The target is bacterial 7,8-dihydroneopterin aldolase: MKGTIGLRRLRIDCIVGIHPHEREAVQPLFVDVELDRDFGPAADSESVVDTVDYSEVAAVLSQLAQERRYQLIETFAEEGAALLLERFQGVRAVRMTIAKPQAVPEADAAFVRVERERAT

The starting binder is a 125-residue nanobody: QVQLVESGGGVVQPGRSLRLSCAASGSVSSILLMGWYRQAPGKQRELVASIFVRDDFANYADSVKGRFTISRDNSKNTMYLQMNSLKPEDTAVYYCYADLRLSGSSSSSKGYIYWGQGTQVTVSS

This is the structural model for those sequences.
């Protein structure tokens, strides 16, 4: 049995961007993340150990962005998706969109979208 | 395609050290992240440590922080795991892995993560 779990509009305040003013003050990023997995073990046993903890997903992404002080949201997206697959072995695919509202004044946000999947 | 070859496993007494190596060959310029998993008998495979190839930023499982150090020699495409203060609970088969950068091509999905064959580490008095 397959299923998707995730987070919508996870707010992360972090240093991100290439401009000097961006290196000196945090700005918000908003992350949508979806993790595809099989629910068989967790649904059958009702065990927390076989499911994905939403709080842990949020912590991994937030800590990564805050520690790494990325220049490009593309790099954050690629590295973040890779770490989620590494950390959550039951997840077969990750889809992630990162929105940067302050990047283009005329737009609601600039964004990047990535998808990463595990080879069988 | 990436090929991974582990070495450095063995039998040691508690409190001693071992250094594992993982040599990568093939399409090594595509590697994003390399790392180590381990699996003890009757247990699930668990992450030990990983390192981003771009800048050698390392990640560690809580159970090995302060005792294990992951590093890379970029000129030899080789990753190392220095394992200090070894305990009996560190006994496992250790697997090297490599996770590749995203490709624009969607024709093949089997090239995202590559695994080595594993090397046995046994910590016993």
């Amino acid at each position: 049995m397959k299923g998707t779990i995730g987070l919508r509009r996870l707010r992360i305040d972090c240093i991100v961007g290439i401009h000097p003013h961006e290196r000196e003050a945090v700005q918000p990023l908003f992350v949508d993340v979806e993790l595809d997995r099989d629910f068989g073990p967790a649904a059958d046993s009702e065990s927390v150990v076989d499911t994905v903890d939403y709080s842990e997903v949020a912590a991994v992404l937030s800590q990564l962005a805050q520690e790494r002080r990325y220049q490009l949201i593309e790099t954050f997206a690629e590295e973040g998706a890779a770490l989620l697959l590494e950390r959550f072995q039951g997840v077969r695919a990750v889809r992630m969109t990162i929105a940067k509202p302050q990047a283009v004044p005329e737009a609601d946000a600039a964004f990047v979208r990535v998808e990463r999947e595990r080879a069988t | 395609q990436v090929q991974l070859v582990e070495s450095g496993g063995g039998v040691v007494q508690p409190g001693r050290s071992l250094r594992l190596s993982c040599a990568a060959s093939g399409s090594v310029s595509s590697i994003l992240l390399m790392g180590w998993y381990r699996q003890a008998p009757g247990k699930q495979r668990e992450l030990v440590a990983s390192i981003f190839v771009r800048d050698d930023f390392a990640n560690y499982a809580d159970s090995v922080k302060g005792r294990f150090t992951i590093s890379r020699d970029n000129s030899k495409n080789t990753m190392y795991l220095q394992m200090n203060s070894l305990k009996p609970e560190d006994t496992a088969v250790y697997y090297c892995y490599a996770d590749l950068r995203l490709s624009g091509s969607s024709s093949s999905s089997k090239g995202y993560i590559y695994w080595g064959q594993g090397t046995q580490v046994t910590v016993s008095s």

Residues are numbered sequentially along each chain, without an antibody numbering scheme. The site on the target centres on a helical face, where acidic E78, E79 and E86 surround nonpolar A82, L83 and L85. E67 and R68 sit on a neighbouring helix, and a strand from V114 to A119 runs alongside.

The nanobody's CDR1 and CDR2 cover the helices, its framework meets target E86 and Q89, and its CDR3 reaches the strand. Every structure and binding outcome here is computed rather than measured. Each trial modifies the current lead, which at first is the starting design.

## Trial 1: S50K and F52H

Modeling suggests that with S50K and F52H, the binder loses much of its affinity. In CDR2, S50 hydrogen-bonds to target E86, while F52 rests against target E79 and L83. The variant cannot be placed reliably, so its contacts are unknown. Lysine could complement E86 in charge but may be too long for serine's spot, and histidine offers a more polar ring than phenylalanine.

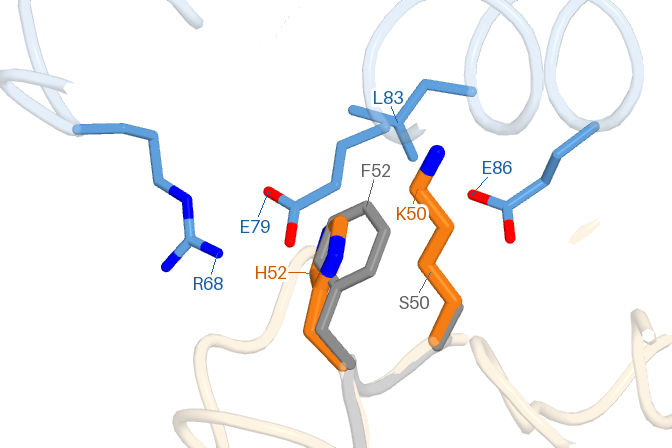
S50K and F52H overlaid on the lead's pose, with old side chains gray, new ones orange and target R68, E79, L83 and E86 blue. Each close-up shows one of several predicted models, with close polar atoms joined by dashes; the text follows the consensus of the predictions, so the two can differ.

## Trial 2: L102S and S109A

In the variant with L102S and S109A, both in CDR3, predicted recognition about equals that of the current lead. L102 touches target R116 and makes a backbone hydrogen bond to target E78, and serine keeps neither contact. A109 grazes target E117, and binder N59 settles against target L83, perhaps compensating. Neither substitution is kept.

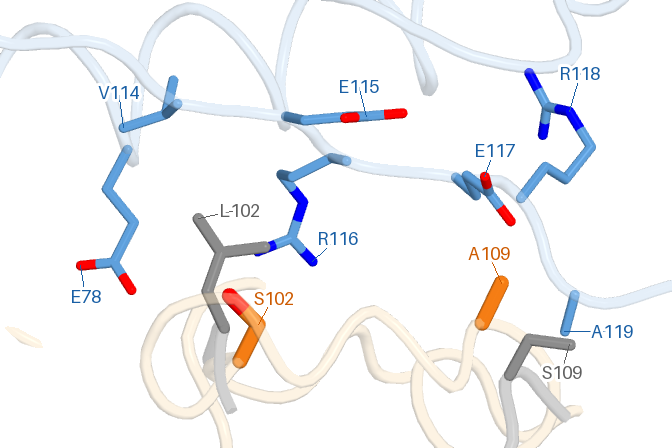
L102S and S109A beside target E78 and the strand from V114 to A119.

## Trial 3: R54E and L102F

If the binder takes on R54E and L102F, its engagement is expected to be severely impaired. R54 in CDR2 forms a salt bridge with target E79, despite lying near the like-charged target R68. No dependable binding arrangement emerges for the variant. Glutamate would plausibly repel E79, though the bulkier F102 might also fit poorly beside target R116.

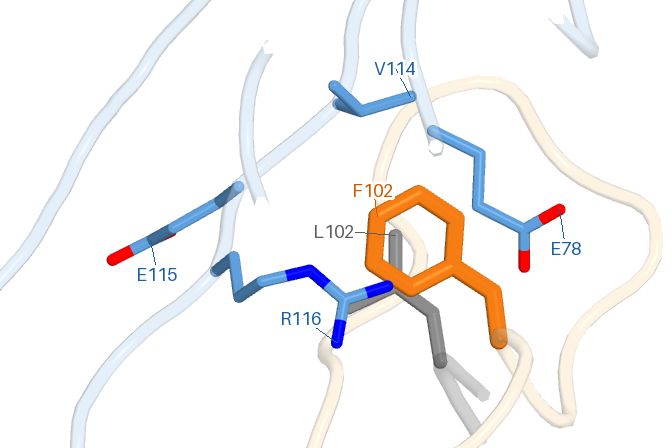
L102F with target E78, V114, E115 and R116.

## Trial 4: F57D and I113F

Modeling points to a large loss of affinity with F57D and I113F. In the current lead, F57 of CDR2 lies against target R68, and I113 of CDR3 against target R118. Aspartate could in principle pair with arginine, but it gives up the ring's broad contact surface. With the variant's placement uncertain, this trial alone cannot separate the two substitutions.

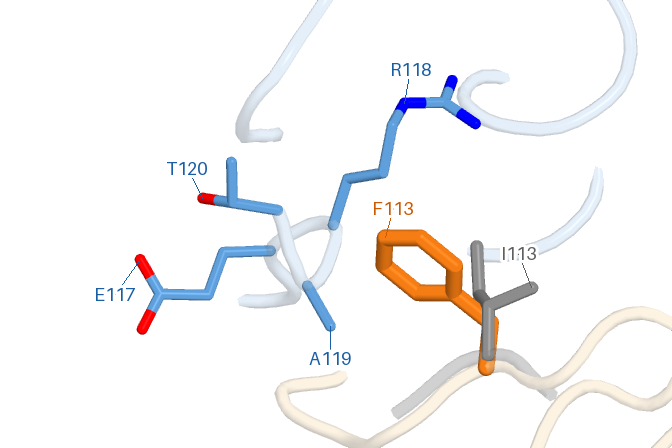
I113F overlaid on the lead's pose near target E117, R118, A119 and T120.

## Trial 5: L33W and R54Y

With L33W and R54Y, predicted recognition is far poorer than in the current lead. L33 of CDR1 sits on target A82 and E86, where tryptophan may be too large. Tyrosine at 54 lacks the charge for a salt bridge to target E79. Either could matter, and there is no trustworthy model of the complex to decide between them.

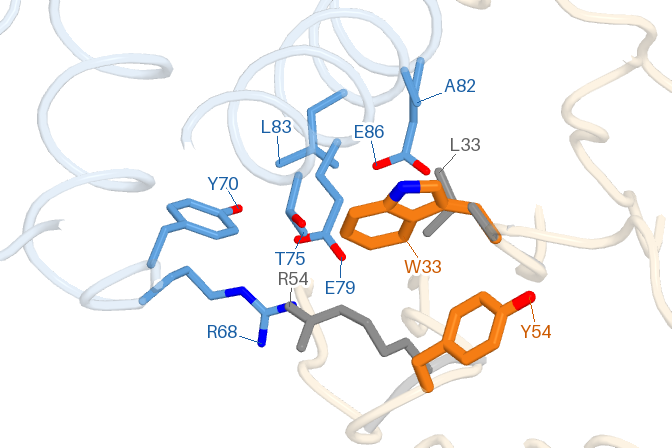
L33W and R54Y overlaid on the lead's pose, with target residues including R68, E79, A82 and E86.

## Trial 6: S109A and I113F

If the binder adopts S109A and I113F, its engagement is expected to be preserved. Position 109 has no stable contact before or after. F113 keeps isoleucine's contact with target R118 and also reaches target L85, without a clear benefit, so the current lead stays. Since I113F is tolerated here, F57D becomes the likelier cause of the loss in trial 4.

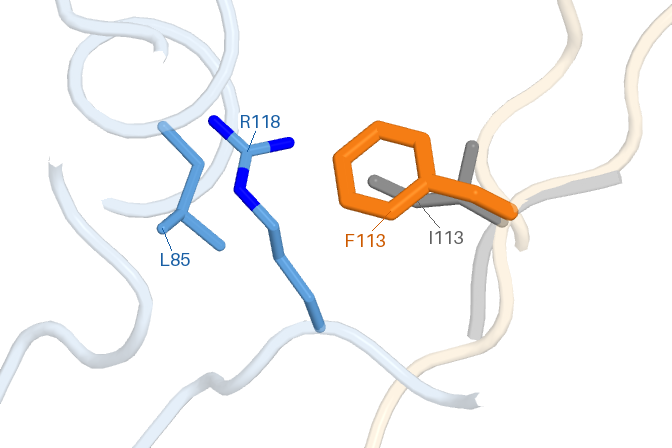
I113F with target L85 and R118.

## Trial 7: S50E and S109F

Modeling suggests that S50E and S109F sharply reduce affinity. The variant finds no convincing position on the target. Glutamate replaces the hydroxyl that bonds to target E86 with a like charge, a plausible source of repulsion. Both charges at binder position 50 have now accompanied large losses, hinting that a small, neutral residue fits best, although the new ring at the previously unengaged position 109 may contribute.

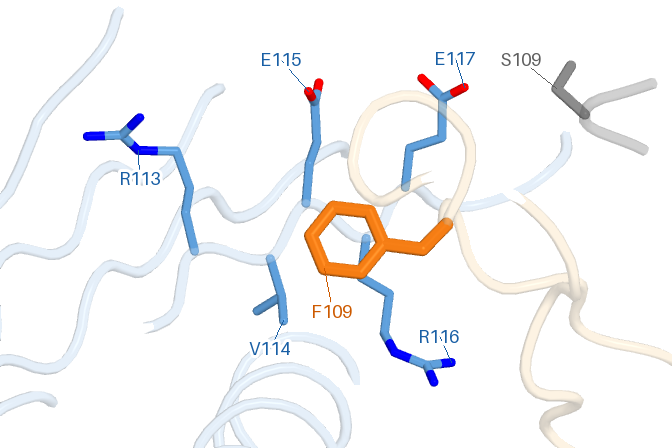
S109F overlaid on the lead's pose beside target R113 through E117.

## Trial 8: N59H and K110R

In the N59H and K110R variant, computed recognition is poorer than in the current lead. In CDR2, H59 makes fuller contact with target L83 than asparagine does. In CDR3, R110 forms a salt bridge with target E117, where lysine has no lasting partner. Both look like gains, so the contacts do not explain the decline.

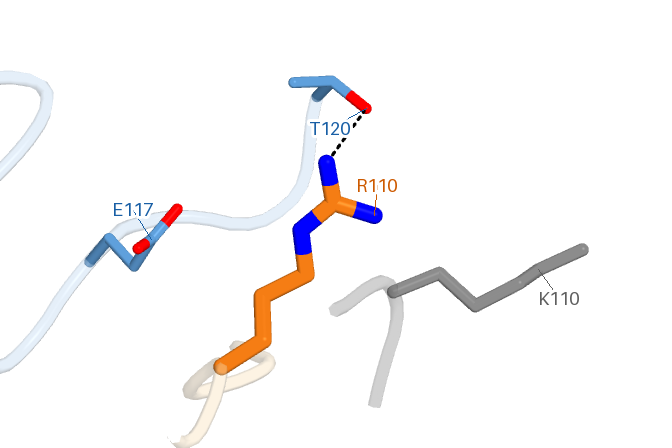
K110R near target E117 and T120, with the earlier binder overlaid on the new pose.

## Trial 9: R54T and I113Y

Given R54T and I113Y, the binder is predicted to engage far more weakly. Its position on the target is unresolved. Threonine cannot replace the salt bridge from R54 to target E79, and tyrosine enlarges the side chain next to target R118. Because a similar ring at 113 is tolerated in trial 6, suspicion falls mainly on R54T.

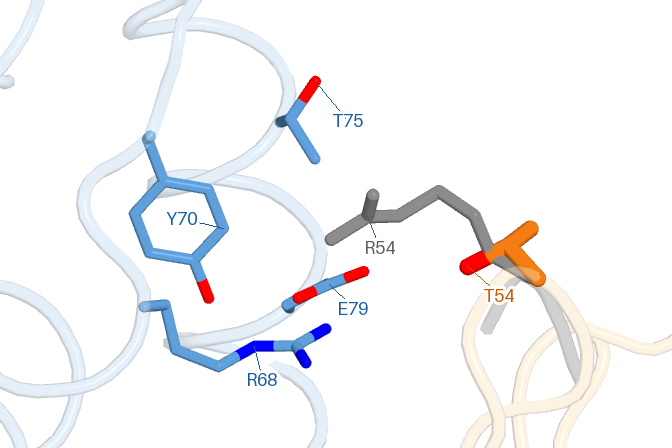
R54T overlaid on the lead's pose among target R68, Y70, T75 and E79.

## Trial 10: N59Q and R101K

Modeling suggests that with N59Q and R101K, the binder gains affinity. Glutamine is one methylene longer than asparagine and turns a glancing touch on target L83 into proper packing. In CDR3, K101 only brushes target E78 and R116, as arginine does. The L83 contact may help, but H59 also makes it in a poorer variant, and neither substitution is tested alone. Both are carried forward in the new current lead.

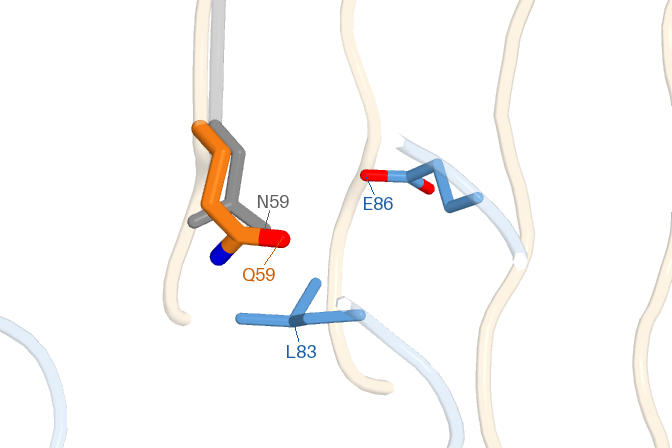
N59Q with target L83 and E86.

## Trial 11: L33S and S109T

With L33S and S109T, predicted recognition falls far below that of the current lead. L33 lightly touches target A82, L83 and E86, whereas serine hydrogen-bonds to E86. Position 109 stays marginal along the target strand.

Elsewhere, binder S50 loses its bond to E86, Q59 leaves L83, and binder Y37 and the acidic D99 come close to E86. The new hydrogen bond seems to come at the cost of the surrounding arrangement.

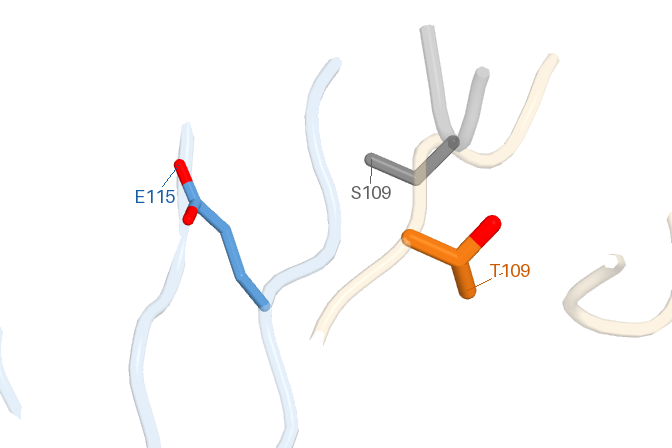
S109T near target E115, with the earlier binder overlaid on the new pose.

## Trial 12: L32K and F57E

If the binder takes on L32K and F57E, its engagement is expected to suffer badly. L32 of CDR1 leans on target E78, and F57 on target E67 and R68. The new charges look complementary to E78 and R68, yet no reliable complex is predicted. These spots may depend more on nonpolar contact with the target's long side chains than on charge pairing, in line with trial 4.

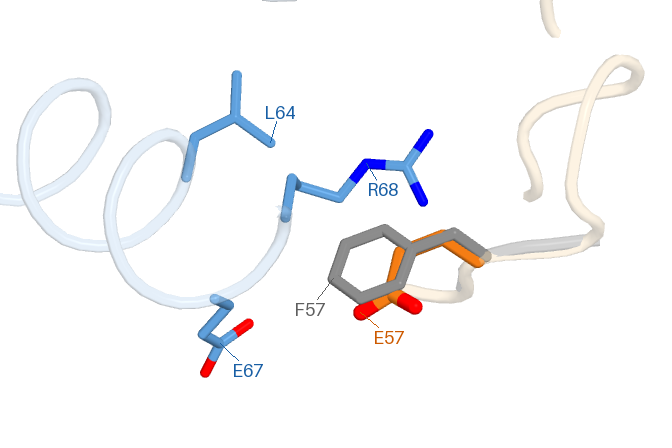
F57E overlaid on the lead's pose near target L64, E67 and R68.

## Trial 13: L33F and D99I

Modeling indicates a steep drop in affinity with L33F and D99I. F33 presses more fully on target A82, L83 and E86. In CDR3, I99 trades aspartate's salt bridge with target R116 for contact with E86.

Binder L32 and Y37 gain contacts on the helix, but framework residues Y37 and R45 let go of target Q89, and L47 leaves target E86. The new bulk may shift the binder enough to loosen its framework contacts.

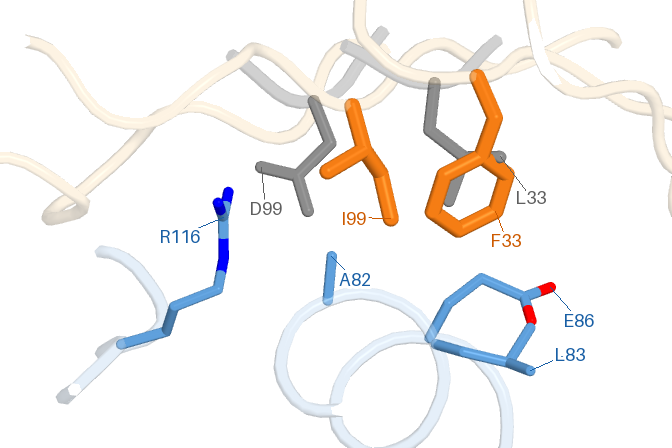
L33F and D99I with target A82, L83, E86 and R116.

## Trial 14: Y97N and D99M

In the Y97N and D99M variant, predicted recognition improves on the current lead. N97 gives up tyrosine's packing and hydrogen bond with target E86. M99 loses the salt bridge to target R116 and lies across target A82, L85 and E86. Farther along CDR3, K110 and Y112 meet target A119 and T120 respectively, and G111 pairs its backbone with that of A119.

Flexible methionine may suit this partly nonpolar patch better than aspartate or branched isoleucine, perhaps helped by room freed at 97. The two effects cannot be separated, and both substitutions join the current lead.

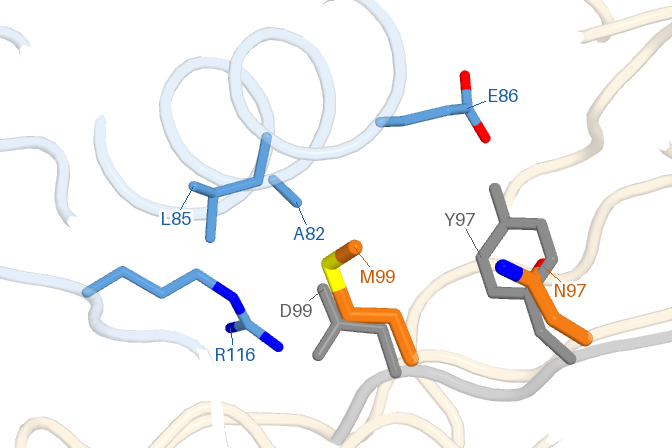
Y97N and D99M with target A82, L85, E86 and R116.

## Trial 15: F52H and L100I

Should the binder acquire F52H and L100I, its engagement is predicted to be greatly impaired. The variant cannot be positioned with confidence. As in trial 1, histidine may be a poor stand-in for phenylalanine against target E79 and L83. L100 in CDR3 bonds to target R116 through its backbone, which isoleucine could also do, but branching nearer the backbone might alter the loop's shape.

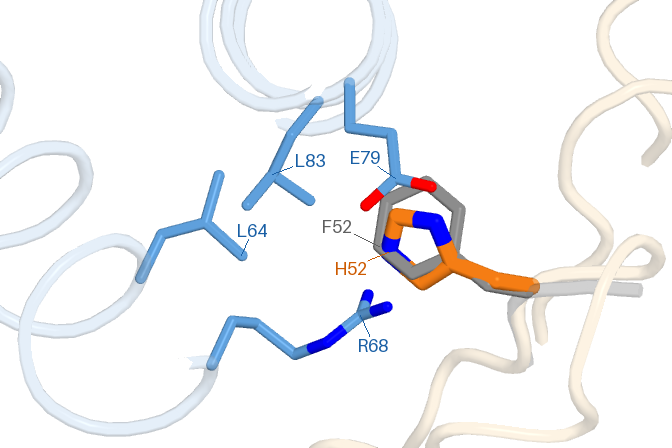
F52H with target L64, R68, E79 and L83.

## Trial 16: F52D and M99R

Modeling suggests that F52D and M99R cost the binder much of its affinity. Both put charges where nonpolar side chains cover the target helix, and no credible binding geometry results. Aspartate would face the like-charged target E79. Arginine might reach target E86, but would also bring its charge near target A82, L85 and the positive R116.

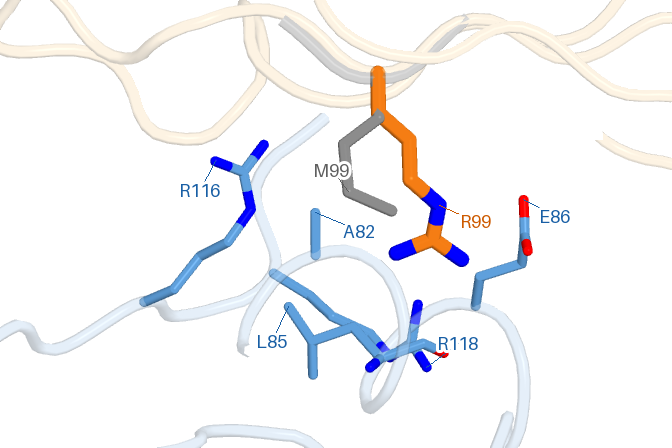
M99R overlaid on the lead's pose among target A82, L85, E86, R116 and R118.

## Trial 17: R54I and L102Y

In the R54I and L102Y variant, computed recognition is far poorer than in the current lead. The complex is too uncertain to show new contacts. As in trial 3, the binder loses the charge that pairs with target E79 and gains a ring beside target R116. Every replacement of R54 has accompanied a large loss, which suggests that its salt bridge matters, although each comes with a second substitution.

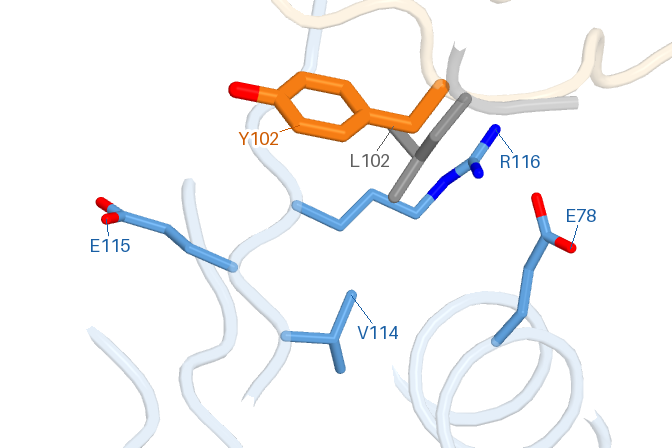
L102Y overlaid on the lead's pose near target E78, V114, E115 and R116.

## The final design

The best design comes from trial 14 and carries N59Q, Y97N, D99M and R101K. It is predicted to bind far better than the starting nanobody, with a confidently modelled interface.

Its sequence is: QVQLVESGGGVVQPGRSLRLSCAASGSVSSILLMGWYRQAPGKQRELVASIFVRDDFAQYADSVKGRFTISRDNSKNTMYLQMNSLKPEDTAVYYCNAMLKLSGSSSSSKGYIYWGQGTQVTVSS

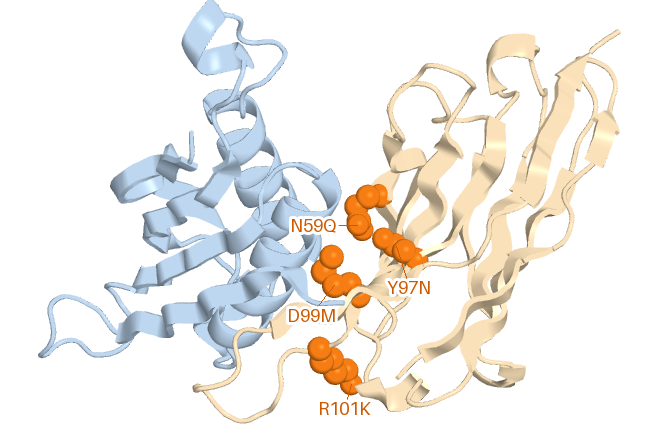
The final complex, with the target pale blue, the binder pale orange and the side chains that differ from the start as orange spheres.

## What this target wants

The predictions favor nonpolar cover for the target's helices: binder L32 on E78, medium-sized L33 and flexible M99 around A82 and E86, F52 on E79 and L83, and F57 on E67 and R68. M99 is favored together with N97, and Q59, which rests on target L83, together with K101. Since all substitutions come in pairs, individual preferences remain inferences.

Around that cover, the favored design keeps specific polar partners: small S50 for target E86, positive R54 for E79, negative D55 for R68, and framework Y37 and R45 for E86 and Q89. Its CDR3 holds the target strand largely through backbone hydrogen bonds from positions 100, 109, 111 and 113, and some side-chain changes at 102, 109 and 113 are tolerated in the starting design.

The predictions argue against replacing R54, putting charges at binder positions 32, 50, 52 or 57, making F52 more polar, or making L33 much larger or smaller. On this highly charged surface, they favor a good fit of shape over simply adding an opposite charge or another contact.